Designing a nanobody against a Streptomyces TOPRIM protein

The target is a TOPRIM nucleotidyl transferase/hydrolase domain-containing protein from Streptomyces, possibly a single domain of it.

Target sequence: MGCAERAGINLGADGISVIEVTGKDNLMISDVLFRTLGVPCYMVFDGDAGTEERKRQSTAHLLPEQRQDKELKYERDARRTREKNADLLRYLGSPPIPQPSDESTARYTVFEDNLETYFSQHWLAWDLRRRDLVRSDEAVDGKYAATHLETTRTVATEPPFLLHAMLENVTSLGKTAMVV

The binder is a nanobody (VHH) of 125 residues, starting from: DVQLVESGGGSVQAGGSLRLSCAASGKIDSILAIGWFRQAPGKEREGVAAGGRTLSFVYYADSVKGRFTVSLDNAENTVYLQMNSLKPEDTALYYCAAAESYGPSPFNYKAFDYWGQGTQVTVSS

The site on the target comprises helix residues Y118, H122, F161, L162, H164, A165, E168 and N169, and loop residues D102 to A106, P159 and P160. Numbering runs sequentially along each chain, without an antibody scheme. All structures and binding effects here are computed, not measured.

Each design makes one replacement in the template, meaning the best design so far.

Does Y102R, in the binder's CDR3, weaken the interaction with the target?

Yes, it is predicted to weaken it greatly. The tyrosine rests against target S104, F161 and A165, pairs its backbone with that of S104, and hydrogen bonds to E168. Arginine yields no reliable model of the complex, so a mismatch between its charge and this partly nonpolar patch is only an inference.

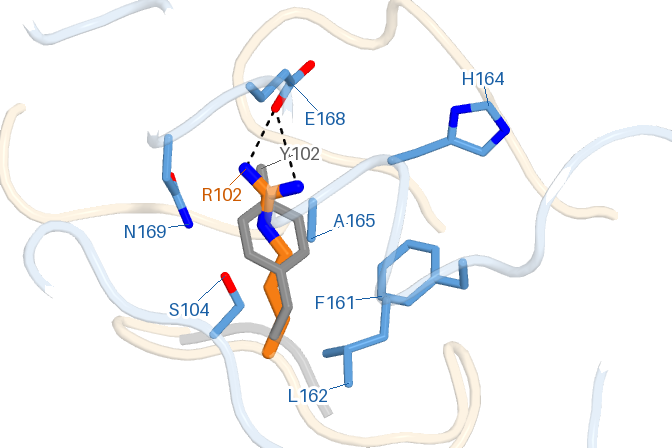
Y102R, with the old side chain gray, the new one orange, and target residues including S104, F161, A165 and E168 blue. Only one of the repeated predictions is pictured each time, with dashes for its possible hydrogen bonds; a bond that most other predictions lack is treated as absent in the text.

Would dropping the CDR3 replacement P104W from the panel mean missing a better binder?

No, drop it; predicted binding declines sharply. The proline sits against target D102 and H122, and its backbone hydrogen bonds to Y118. With tryptophan the binder cannot be placed with confidence, perhaps because the double ring lacks room.

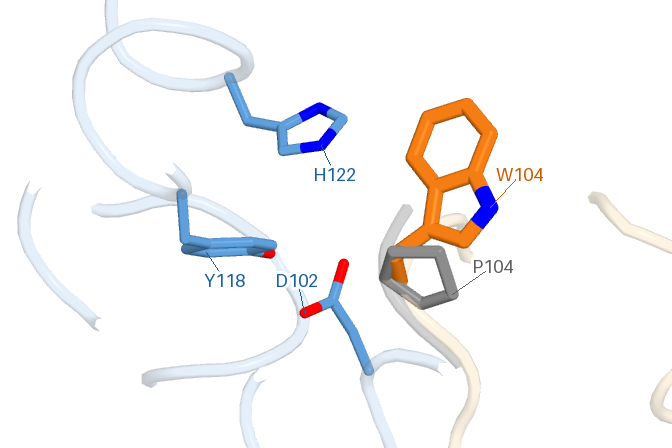
P104W beside target D102, Y118 and H122.

Can you tell me whether P104Y damages the interface?

Yes, binding is expected to suffer badly. No dependable arrangement emerges to show what becomes of the proline's contacts with target D102, Y118 and H122. A second aromatic faring so poorly suggests limited space.

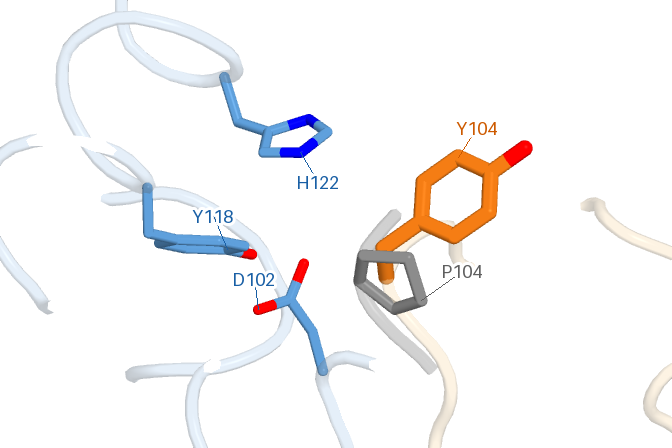
P104Y beside target D102, Y118 and H122.

Does Y102W compromise recognition of the target?

Yes, predicted recognition is compromised. Tryptophan keeps the backbone bond to target S104 and the contacts with F161 and A165, but gives up the packing against S104 and the bond to E168. Elsewhere, binder L32 reaches target N169 and the backbones of binder R53 and T54 bond to target E168, while binder Y59 loses its hold on target P159 and H164. The larger ring may shift how the nanobody sits.

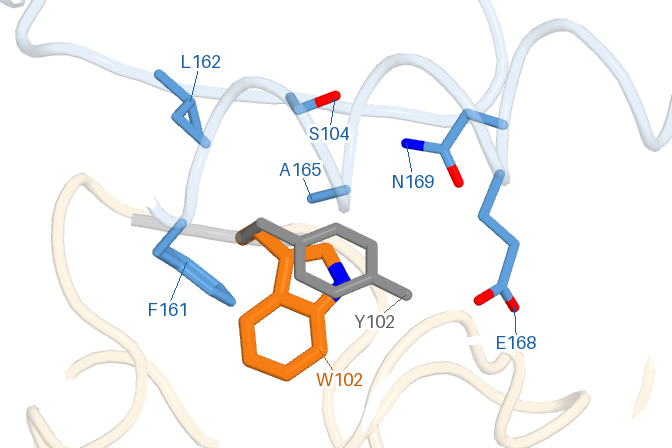
Y102W among target S104, F161, A165, E168 and N169.

Does P106W, also in CDR3, weaken the interaction?

Yes, the computed interaction is far weaker. The proline lies against target F161, a natural nonpolar pairing. The tryptophan design has no trustworthy bound structure, leaving crowding or an altered loop shape as guesses.

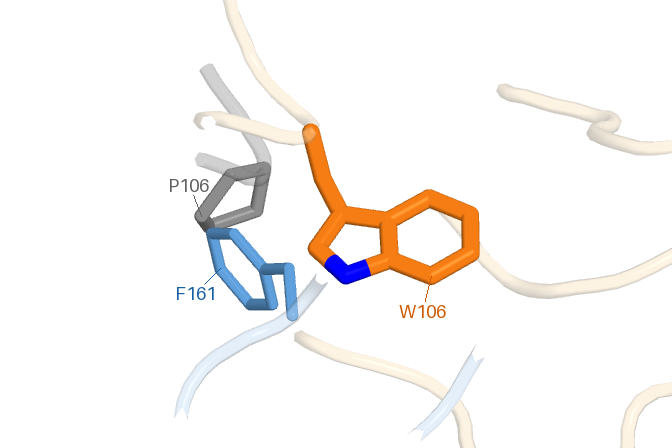
P106W next to target F161.

Suppose I leave Y102F off the panel. Would I miss a better binder?

Yes, keep it; it is predicted to bind better and becomes the template. Phenylalanine retains the backbone bond to target S104 and the packing against S104, F161 and A165. The bond to target E168 disappears along with the hydroxyl, which suggests it does not repay the cost of taking that polar group out of water.

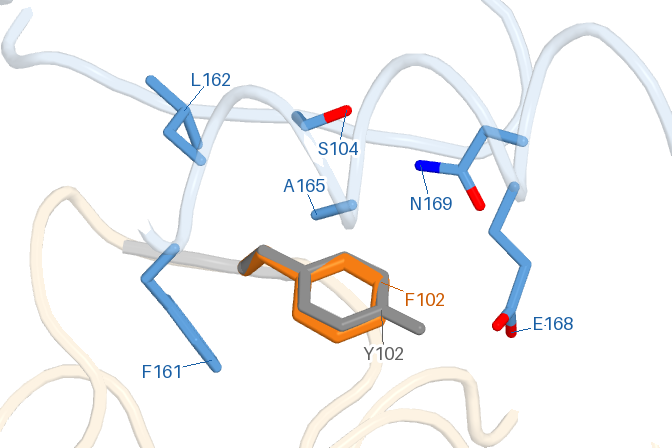
Y102F among target S104, F161, A165 and E168.

Could you say whether P106Y damages the interface?

Yes, modelled binding suffers severely. The template's proline meets target F161, whereas tyrosine, like tryptophan, leaves the binder without a credible placement. This position probably cannot house a large ring.

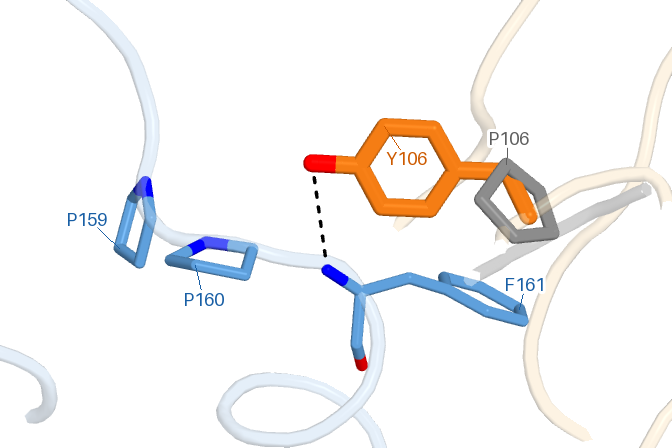
P106Y near target P159, P160 and F161.

Is recognition of the target compromised by P106G?

Yes, it is predicted to be poorer. Glycine only grazes target F161, and a new contact between binder A50 and that residue does not make up the difference. Proline likely supplies both a compact nonpolar surface and a stiffer loop.

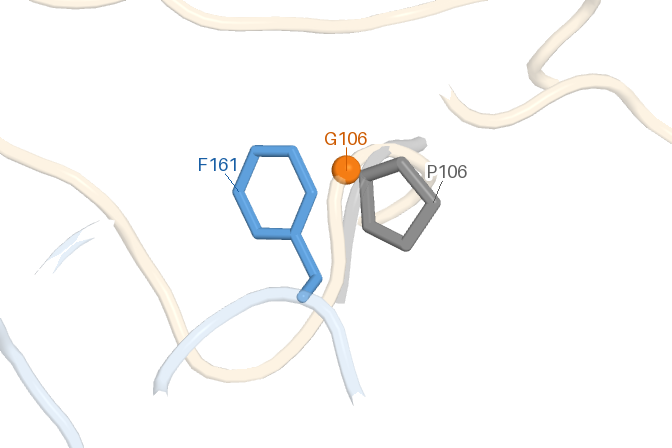
P106G next to target F161.

Does F102N weaken the interaction between binder and target?

No, the predicted interaction is essentially unaffected, and the template keeps F102. Asparagine stops packing against target S104 and F161, but preserves the S104 backbone bond and the A165 contact, and adds a hydrogen bond to N169. Binder T54 and the backbone of binder S56 also gain contacts with target E168. These gains may offset the missing ring.

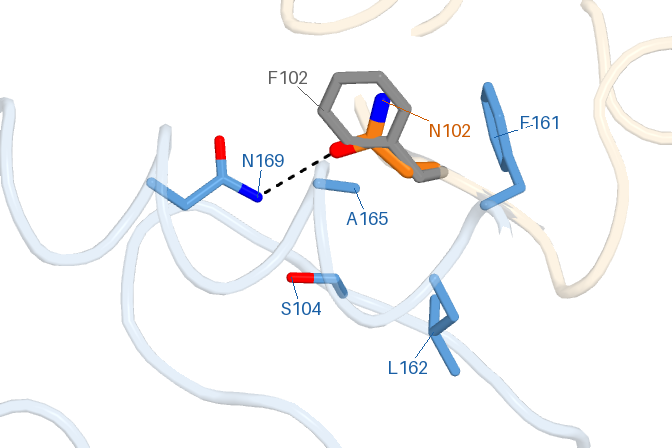
F102N among target S104, F161, A165 and N169.

If I drop Y59S, in CDR2, am I missing a better binder?

No, it is expected to bind about the same, and the template stands. The tyrosine hydrogen bonds to the target backbone at P159 and F161 and leans on F161 and H164. Serine scarcely reaches target F161, and the contacts alone do not explain why so much can go at so little cost.

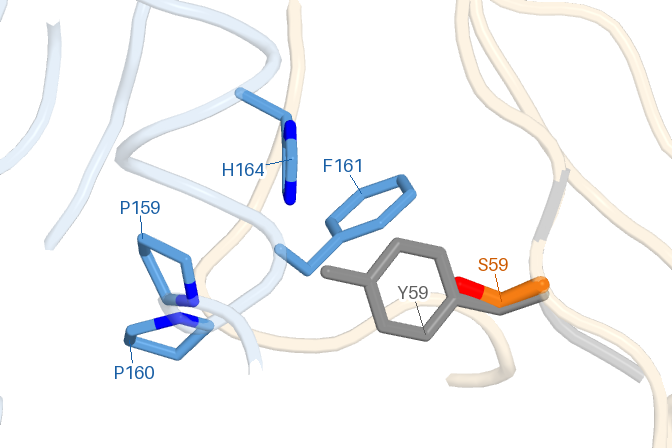
Y59S near target P159, P160, F161 and H164.

Would you be able to tell me whether Y59F damages the interface?

No, it is predicted to benefit binding, and it joins Y102F in the template. Phenylalanine loses the hydrogen bonds to the target backbone but stays against F161 and H164 and now meets P160. Together with the serine result, this suggests that the ring helps while the tyrosine hydroxyl carries an offsetting cost.

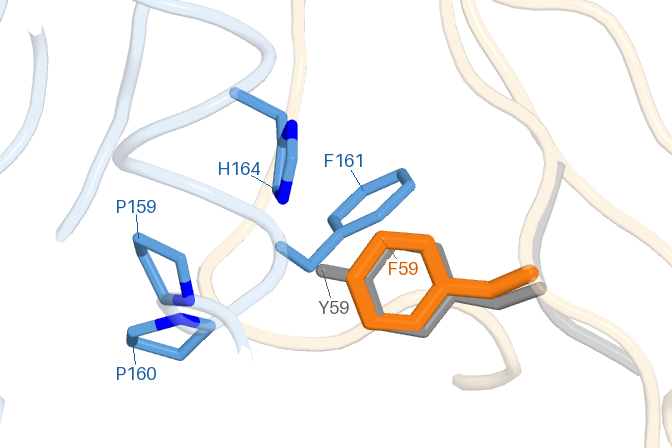
Y59F near target P159, P160, F161 and H164.

Does F57H, in CDR2, compromise recognition?

Yes, computed recognition declines. The phenylalanine spans target F161, H164, A165 and E168 along a helix, while histidine holds only H164. Binder S56 loses its bond to target E168, although the binder's T54 backbone gains one and its F102 reaches target N169. The smaller, more polar ring seems to cover this helix less well.

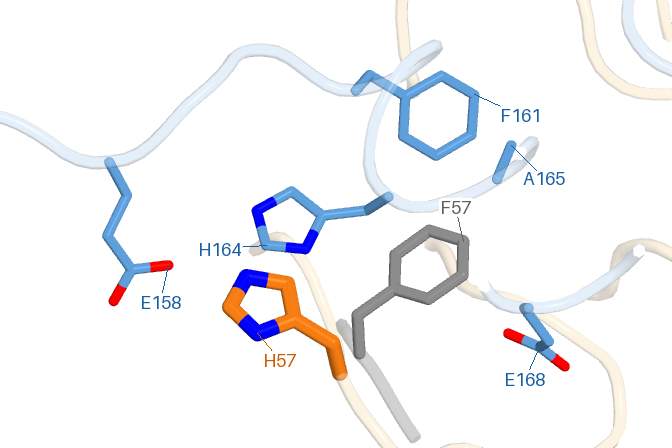
F57H beside target F161, H164, A165 and E168.

Is the interaction weakened by P104S?

No, the modelled interaction is essentially unchanged, and proline stays in the template. Serine keeps the contact with target D102 and the backbone bond to Y118, losing only H122. Small size appears to matter more here than the proline ring itself.

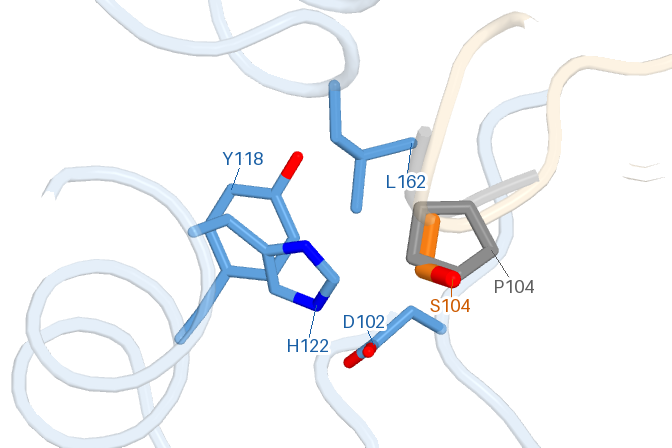
P104S among target D102, Y118, H122 and L162.

Would leaving out P104L mean overlooking a better binder?

No, leave it out; predicted binding falls steeply. Leucine touches target D102, Y118 and H122, but the backbone hydrogen bond to Y118 is gone. Its bulk may push the loop out of bonding position, consistent with the tryptophan and tyrosine results.

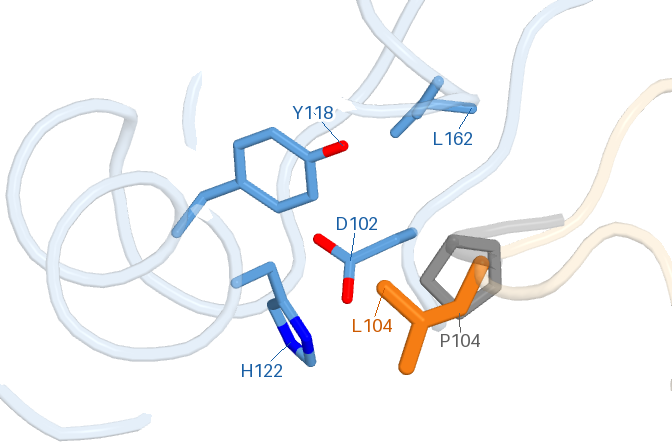
P104L among target D102, Y118, H122 and L162.

Can you say whether F57E damages the interface?

Yes, binding is expected to suffer heavily. Glutamate trades the ring's broad packing for a hydrogen bond to target H164. Binder T54 and S56 lose their bonds to target E168, and binder F59 parts from target P160. Lost nonpolar cover and repulsion from target E168 are plausible causes.

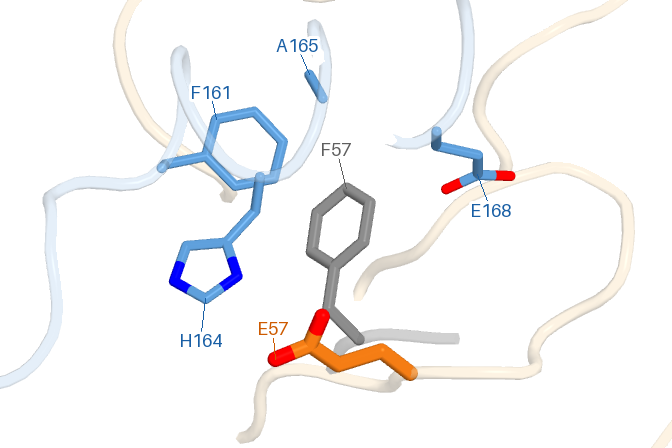
F57E beside target F161, H164, A165 and E168.

Does G51A, in CDR2, compromise recognition of the target?

No, predicted recognition is about the same, and the template keeps its glycine. That residue only brushes target F161, and alanine makes no consistent target contact. The backbone of binder S56 gains a bond to target E168, with no evident benefit.

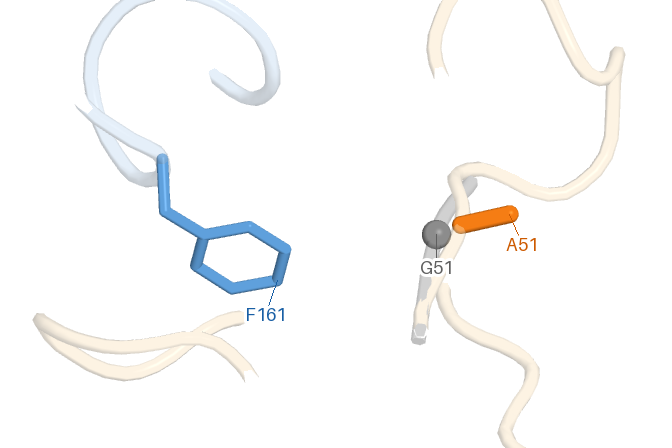
G51A near target F161.

The best design overall carries Y102F and Y59F. It is predicted to bind far better than the starting nanobody, with moderate confidence in the modelled interface.

Final sequence: DVQLVESGGGSVQAGGSLRLSCAASGKIDSILAIGWFRQAPGKEREGVAAGGRTLSFVFYADSVKGRFTVSLDNAENTVYLQMNSLKPEDTALYYCAAAESFGPSPFNYKAFDYWGQGTQVTVSS

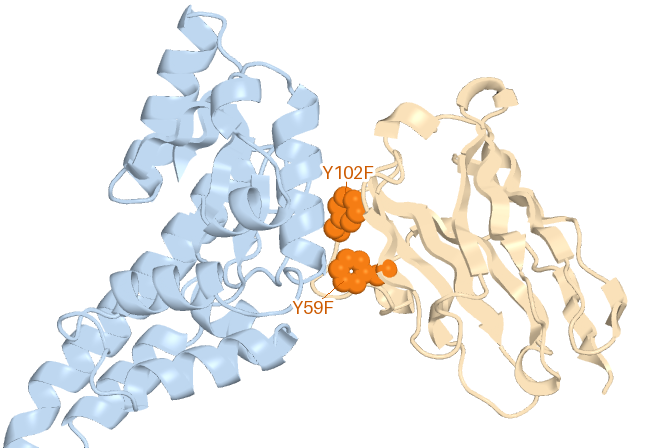
The whole final complex, with the target pale blue, the binder pale orange, and the side chains of binder F59 and F102 as orange spheres.

What does this target want from a binder?

The predictions favor nonpolar cover around target F161, supplied by binder A50, F57, F59, F102 and P106. Phenylalanine is the best residue tried at binder positions 57 and 59. At 102 it also beats tyrosine, though asparagine does about as well. Binder position 104 calls for something small, proline or serine, and 106 does best as proline.

Around this core, the favored design keeps backbone hydrogen bonds from binder 102 to target S104 and from binder 104 to target Y118. Binder R53, T54 and S56 bond to target E168, while binder L32 and S101 hold the target loop at E103, T105 and A106.

On the binder, the predictions argue against bulky side chains at 104 and 106, glycine at 106, arginine or tryptophan at 102, and histidine or especially glutamate at 57.